# Side-chain recognition between a nanobody and an Owenweeksia protein

The target was the gliding motility-associated C-terminal domain-containing protein of *Owenweeksia hongkongensis*.

Target sequence: MTRILSFLFLVTALVSCIEAKDSTVAPYGIFIPNAFSPNGDGVNDILKPVFPPSTPPLQSYNFEIYDGDLIQVFNTTDTSKAWDGKSSNGKTLPEATYYFNLNGEYVTGEKYEVSGGIALMRP

Starting nanobody, numbered sequentially rather than by an antibody scheme: EVQLVESGGGLVQPGGSLRLSCAASGRTGGILRMAWFRQAPGQEREFVAGISVLSGSTLYADSVRGRFTNSRDNSKNTLYLQMNSLRAEDTAVYYCAATRSAVYLWITEESDYDYWGQGTLVTVSS

In silico complex, binder last:
């Protein structure tokens, strides 16, 4: 499986990796779950980014959560911390769609930035 | 529904400047990437500049880097494109685009964008 050819100037490949002509593909890929249910049952109670095992070590890491008005409600630079559906002040946040931004730099000097939606569910 | 309305196009001489605006209205929550595309007559629509709504990070097509500046005013939900040192090759209809579903800042294909404006014409001619 051959992400090694992403430097080729070739129109191709869909799916498994985001590919684009103009360096719009983040190297190594990153996965952030798009939903979780922080209800204390031990399942899907926290949310944090997942870096593929092949990624270089991180030089920096910044994970931020925003509400629907784009007000930041949580952030961390600690890769071991996850979002548990509370604000930085410890307040329980309501069921809604939130938005994350994840950015930083690998030790190689390559930068990454990913944004997306997160459904916080409270069944 | 999100609605995008471009303005600021016009006729300008080579070497001149224009500033395009794209006003976003409606259900703008969750818009995470915005971009400018352009389409010259007989050509496919091509990426010009993109911006991450949350971080403000920008990406430019090589043909405009150093001459165009993309920026966004969050309080007005408005995306701007400052175009300097304009050339005849910059003549095109300029489109504003937006999406809620972005994985990476560097999405440059028109199929990556869900919402589009009607375009504003920029003509660079002596």
């Amino acid at each position: 499986m051959t992400r090694i050819l992403s430097f080729l100037f070739l129109v191709t490949a869909l799916v498994s990796c985001i590919e684009a002509k103009d360096s719009t593909v983040a190297p190594y890929g990153i996965f952030i779950p798009n939903a979780f249910s922080p209800n204390g049952d031990g399942v899907n109670d926290i949310l944090k980014p997942v870096f593929p095992p092949s990624t270089p070590p991180l030089q920096s890491y910044n994970f931020e959560i925003y509400d629907g008005d784009l007000i930041q409600v949580f952030n961390t630079t600690d890769t071991s911390k996850a979002w548990d559906g509370k604000s930085s002040n410890g307040k329980t946040l309501p069921e809604a769609t939130y938005y994350f931004n994840l950015n930083g730099e690998y030790v190689t000097g390559e930068k990454y930035e990913v944004s997306g939606g997160i459904a916080l569910m409270r069944p | 529904e999100v609605q995008l309305v471009e303005s600021g196009g016009g006729l300008v001489q080579p070497g001149g400047s224009l500033r395009l605006s794209c006003a976003a209205s409606g259900r703008t929550g969750g818009i995470l990437r915005m971009a400018w595309f352009r389409q010259a007559p007989g050509q496919e629509r091509e990426f010009v500049a993109g911006i991450s709504v949350l971080s403000g990070s920008t990406l430019y097509a090589d043909s405009v880097r150093g001459r165009f500046t993309n920026s966004r005013d969050n309080s007005k939900n408005t995306l701007y494109l400052q175009m300097n040192s304009l050339r005849a090759e910059d003549t095109a209809v300029y489109y504003c685009a937006a999406t809620r579903s972005a994985v990476y800042l560097w999405i440059t294909e028109e199929s990556d964008y869900d919402y589009w404006g009607q375009g504003t014409l920029v003509t660079v001619s002596s």

None of these binders was made or assayed, and all structures and binding effects are predictions.

## CDR2 and CDR3 against the target's strands and loops

The first candidate combined S52→F and A102→R, and its binding to the target probably improved. F52 gave up the serine's hydrogen bond to target E113 and lay along E113, V114 and S115. Where A102 had only grazed target S115 and G116, the long arginine hydrogen-bonded to the target backbone at I32 and P33 and rested against N34, F100 and G116. The pose shifted, and binder R33 lost its hydrogen bond to target S115. Either replacement could have supplied the gain, and both entered the incumbent, the best design so far.

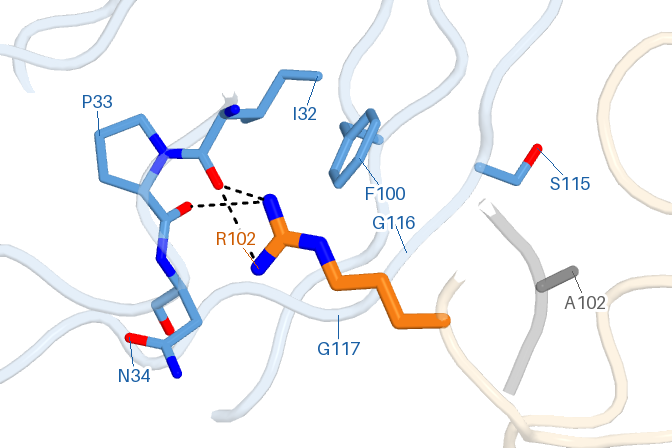
A102→R near target I32, P33, N34 and F100, overlaid on the new pose, with the old side chain gray, the new one orange and target residues blue. Here and below, any dashes link polar atoms that lie close in one sampled model; only those that persist from model to model count as bonds in the text.

A candidate carrying R102→F and W106→V was predicted to underperform the incumbent by a wide margin. Phenylalanine, unable to donate the arginine's hydrogen bonds, merely brushed target G116 and G117. V106 lost the tryptophan's contact with target S23, and the binder shifted. The two effects could not be separated, and neither replacement was kept.

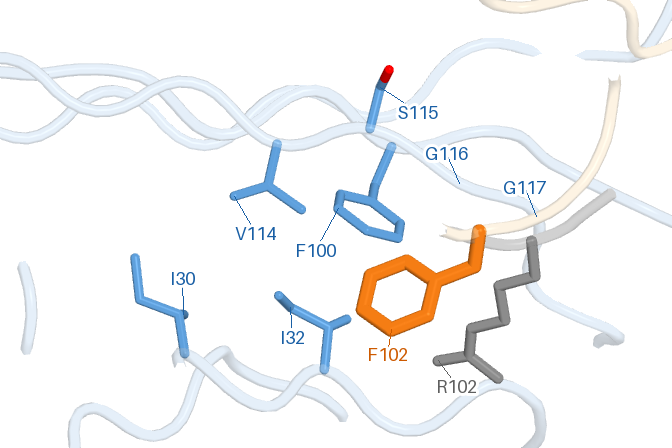
R102→F beside target I32, F100, G116 and G117.

The computed outcome of L54→R with Y104→D was a large loss of binding. L54 had nestled against target Y66, L70, Y99 and N101, and Y104 against target I30, I32 and V114. The candidate could not be placed reliably and was dropped. Burying charge in either largely nonpolar patch was a plausible cause.

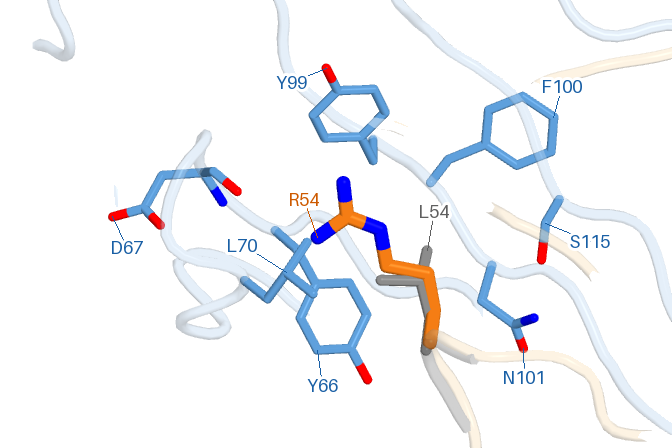
L54→R overlaid on the earlier pose, near target Y66, L70 and Y99.

Modelling suggested that G29→M with Y104→W enhanced recognition of the target. M29 lightly touched target G68 and Y99, where glycine had made no lasting contact. W104 kept target I30 and V114, left I32, and spread onto A26, P27, Y112 and E113, while binder R102 gained contact with target V114. The broad indole seemed the likelier contributor, though it was never tried alone. Both replacements were carried forward.

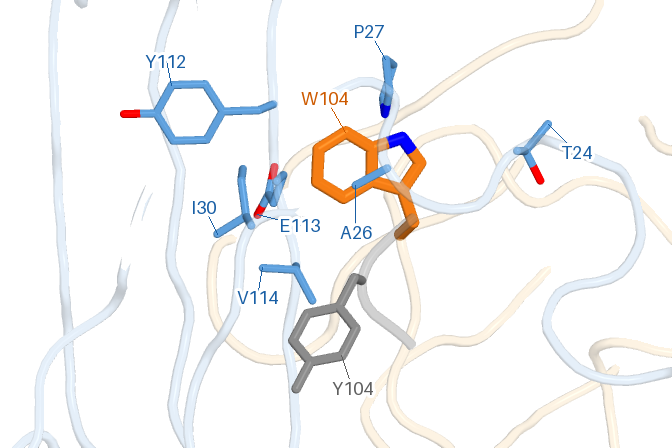
Y104→W overlaid on the new pose, among target A26, P27, I30 and V114.

## CDR3 positions 106, 107 and 103

W106→L rendered the binder much less potent in predicted binding. The tryptophan had only skimmed target K111, and leucine did no more at target A26, so direct contacts explained little. However, the pose moved, separating binder F52 from target V114 and S115, and binder R102 from target V114. W106, which was retained, may have supported the shape of CDR3.

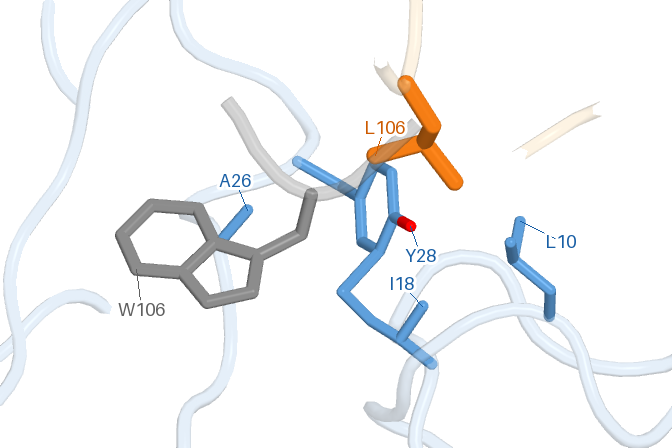
W106→L overlaid on the new pose, with target L10, I18, A26 and Y28.

The I107→N candidate was computed to be a far better binder than the incumbent. Isoleucine had found no stable partner on the target, whereas asparagine hydrogen-bonded to the backbone of target S23. Binder W104 also gained contact with target I32. A small amide apparently suited this stretch of loop backbone better than a hydrocarbon, and the candidate became the incumbent.

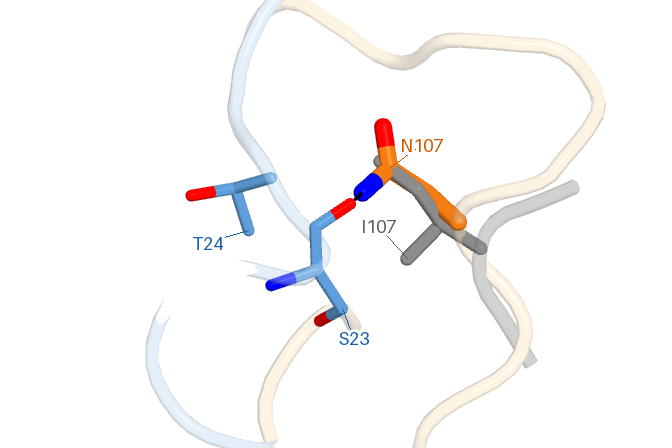
I107→N beside target S23 and T24.

For the V103→I candidate, binding probably persisted essentially unchanged. Both residues made the same main-chain hydrogen bond with target S115. An interaction between backbones would be expected to gain little from an extra methylene on a similar β-branched side chain. The incumbent kept V103.

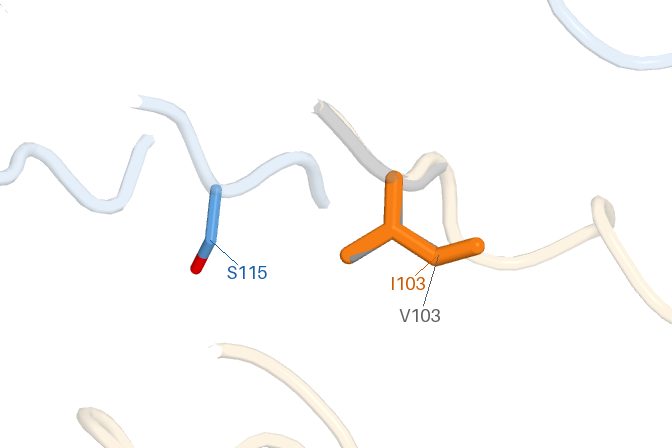
V103→I next to target S115.

## Around target E113, V114 and S115

Carrying F52→L and S55→I, the next candidate fell far short of the incumbent in predicted binding. F52 had covered target E113, V114 and S115, and S55 had hydrogen-bonded to E113. No dependable pose emerged, but leucine offered less flat surface and isoleucine lacked a hydroxyl, so either could have been responsible. Both were discarded.

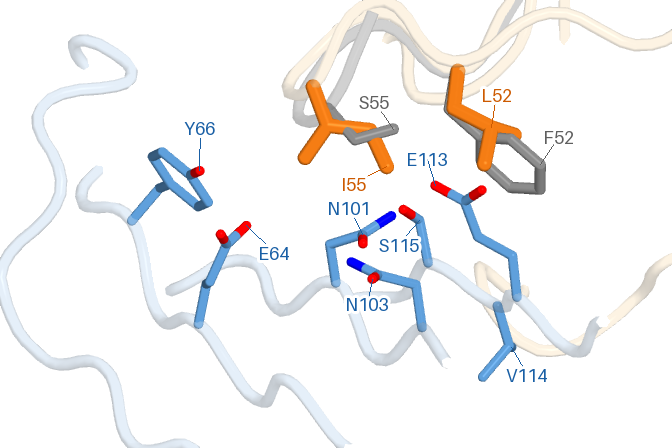
F52→L and S55→I overlaid on the earlier pose, near target E113, V114 and S115.

The modelled result of L32→F with F52→E was a steep loss of binding. L32 had fitted against target Y99, S115 and G116, adjoining the strand surface beneath binder F52. The new arrangement was too uncertain to interpret. Phenylalanine may have crowded the leucine's site, or glutamate may have been repelled by target E113. The incumbent stood.

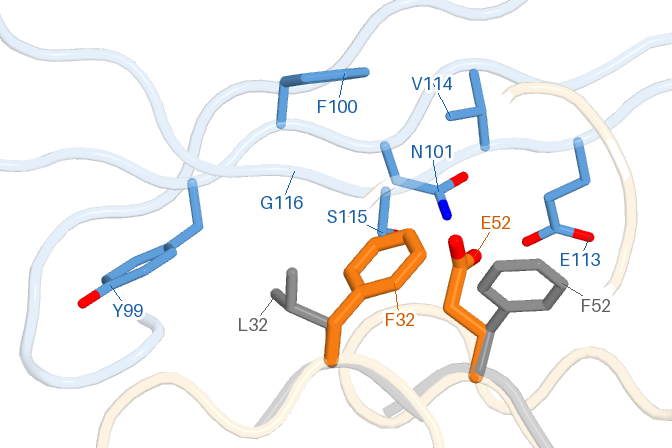
L32→F and F52→E overlaid on the earlier pose, near target Y99, E113 and S115.

The calculations suggested that F52→W with L54→M strongly hindered recognition. Although larger, W52 held only target E113, losing V114 and S115. M54 preserved the leucine's contacts with target Y66, Y99 and N101 and added F100. Elsewhere, binder W104 left target A26 and P27, binder L105 traded packing on target E113 for Y112, and binder R102 picked up target G116. Poorer fit at positions 52 and 104 may have outweighed these additions, and the pair was rejected.

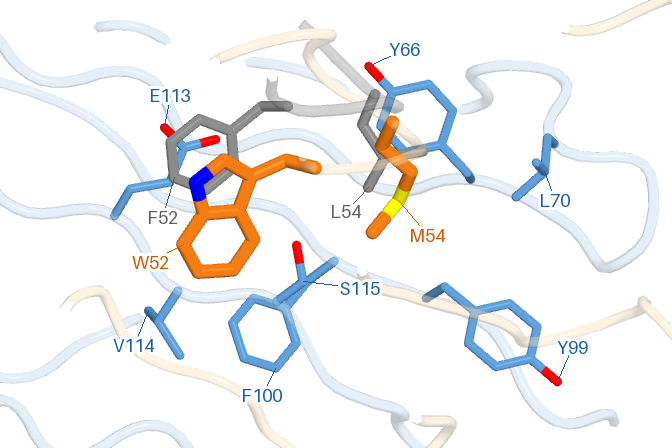
F52→W and L54→M with target Y66, Y99, F100 and E113.

Together, V103→Y and L105→Y left the binder far less potent, according to the prediction. V103 and L105 had paired their backbones with target S115 and E113, respectively, and L105 had also leaned on target K111 and E113. Y103 instead met target S23 and T24, and Y105 met target S23 and P27.

Binder W104 now bonded to the backbone of target S23 and touched V25, binder M29 settled against target Y99, and binder F52 lost target S115. CDR3 appeared to have exchanged strand pairing for less useful loop contacts. Neither tyrosine was kept.

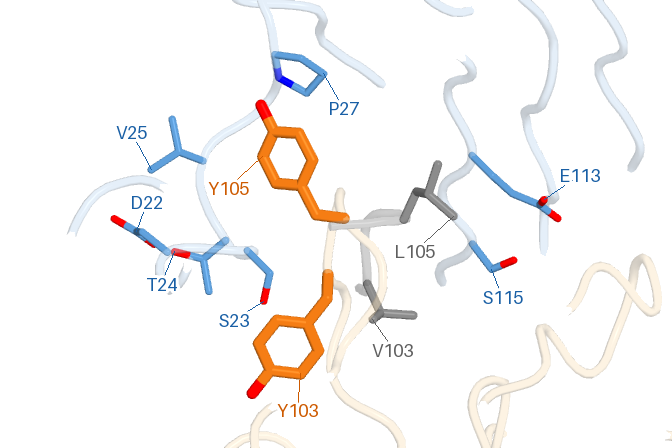
V103→Y and L105→Y with target S23, T24, P27, E113 and S115.

## CDR1 position 32 and CDR3 positions 102 and 104

The L32→S candidate was predicted to be a much worse binder than the incumbent. Leucine had packed against target Y99, S115 and G116, and with serine no trustworthy pose was found. This single replacement isolated the position's importance: a short polar side chain presumably could not cover the tyrosine ring and neighboring strand. L32 stayed.

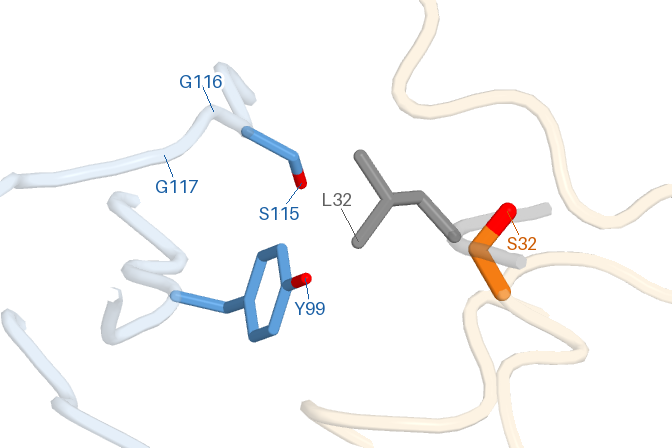
L32→S facing target Y99, S115 and G116.

With R102→G, binding probably deteriorated sharply. Arginine had hydrogen-bonded to the target backbone at I32 and P33 and lain against I32, F100 and V114, whereas glycine scarcely reached target S115 and G116. In the altered pose, binder L54 gained target L70, but binder V103 lost its bond to target S115 and binder W104 lost target A26 and I32. The arginine thus seemed to anchor its CDR3 neighbors too, and it was retained.

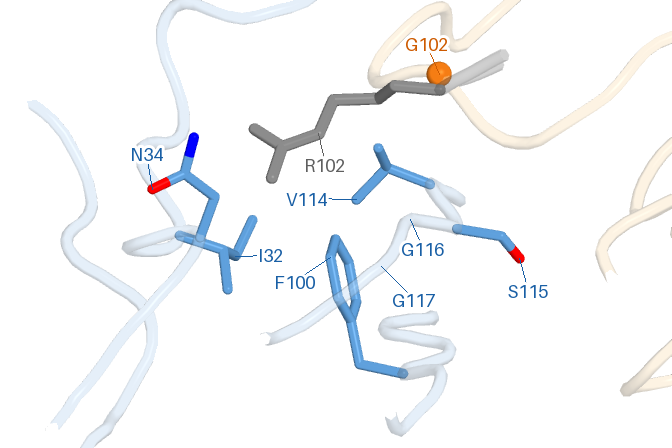
R102→G with target I32, F100, V114 and G116.

A candidate bearing L32→T and W104→L was expected to bind far more weakly than the incumbent. L32 had covered target Y99, S115 and G116, while W104 had spanned target A26, P27, I30, I32 and V114. The new contacts could not be assigned reliably. Both replacements removed nonpolar bulk, a likely cause of the loss, but their separate shares were unknown. Neither was adopted.

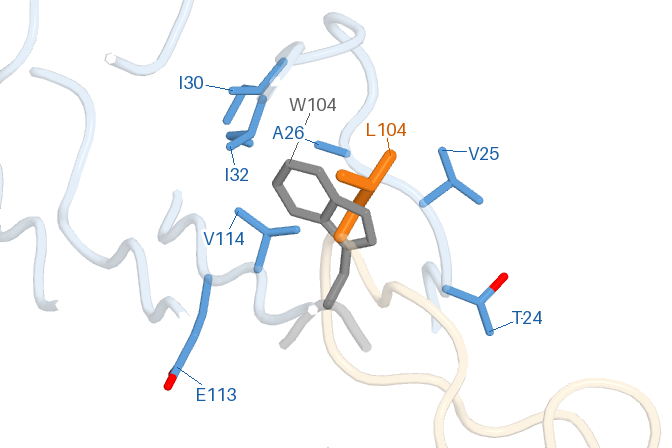
W104→L among target A26, I30, I32 and V114.

## The tip of CDR2

The predicted consequence of S55→N was a large loss of binding. Serine had hydrogen-bonded to target E113, and the asparagine candidate had no well-defined pose. Since asparagine can also donate hydrogen bonds, polarity alone appeared insufficient. The site may have required the small size or geometry of serine, a reading consistent with the earlier candidate containing I55. S55 remained.

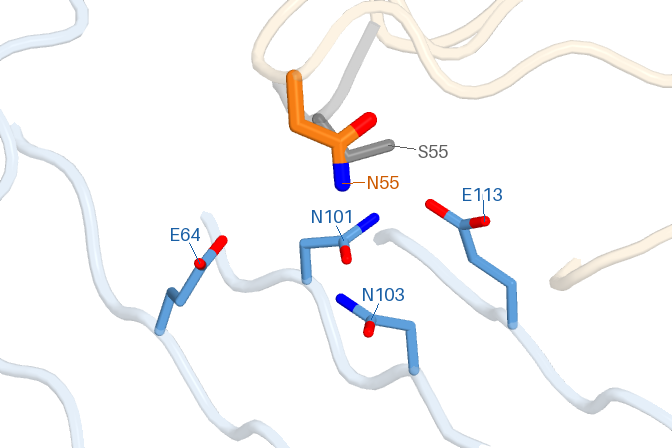
S55→N overlaid on the earlier pose, near target E64, N101 and E113.

The model indicated that L54→F had no appreciable effect on recognition. Phenylalanine kept the leucine's contacts with target Y66 and Y99, exchanged N101 for L70, and hydrogen-bonded through its backbone to Y66. This aromatic patch seemed to accept either hydrophobic side chain, with no net benefit from the added bond. The incumbent kept leucine.

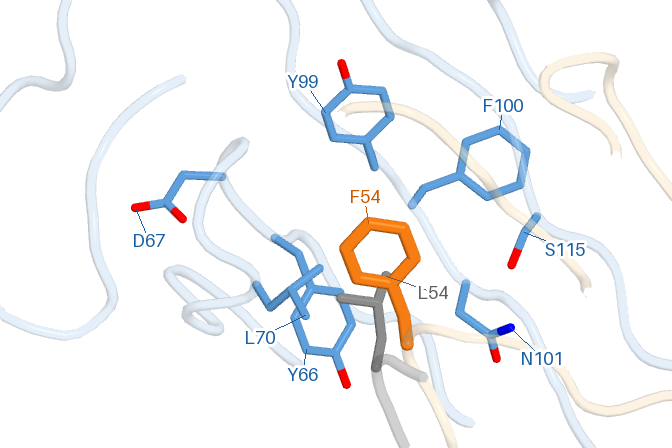
L54→F against target Y66, L70, Y99 and N101.

L54→S made the binder far less potent in computed binding. Leucine had rested on target Y66, Y99 and N101, whereas the serine candidate could not be positioned with confidence and was set aside. Taken with the tolerance of phenylalanine, this suggested that position 54 needed enough nonpolar bulk to cover the target's tyrosines.

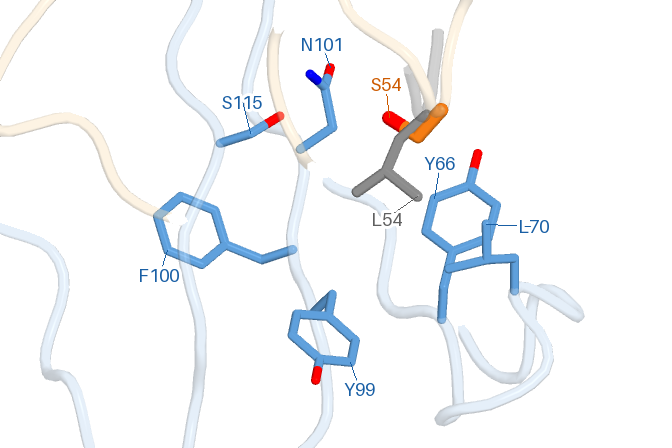
L54→S overlaid on the earlier pose, near target Y66, Y99 and N101.

## The interface as a whole

The best design was the sixth candidate, carrying G29→M, S52→F, A102→R, Y104→W and I107→N. It was predicted to bind far better than the starting nanobody, and its interface was modelled with confidence.

Final sequence: EVQLVESGGGLVQPGGSLRLSCAASGRTMGILRMAWFRQAPGQEREFVAGIFVLSGSTLYADSVRGRFTNSRDNSKNTLYLQMNSLRAEDTAVYYCAATRSRVWLWNTEESDYDYWGQGTLVTVSS

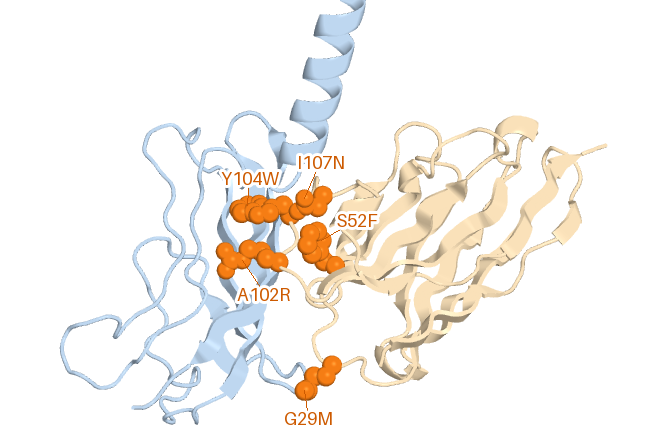
The final complex, with the target pale blue, the binder pale orange and side chains that differ from the start as orange spheres.

The predictions favored a binder that paired its CDR3 backbone with the target strand at E113 and S115, through L105 and a valine or isoleucine at position 103. Around that pairing they favored arginine at 102 to reach the backbone of target I32 and P33, tryptophan at 104 to span the nonpolar surface from target A26 to V114, and asparagine at 107 to meet the backbone of target S23. Tryptophan was also preferred at 106, despite making little direct contact.

In the other loops, the favored arrangement had leucine at 32 against target Y99, phenylalanine at 52 along the strand, and leucine or phenylalanine at 54 on target Y66 and Y99. Serines at 55 and 57 hydrogen-bonded to target E113, although position 57 was never varied.

The clearest choices to avoid, each predicted to be costly alone, were serine at 32 or 54, asparagine at 55, glycine at 102 and leucine at 106. Charged residues at 52, 54 or 104, leucine or tryptophan at 52, and tyrosines at 103 and 105 were also disfavored, but only on the evidence of paired replacements.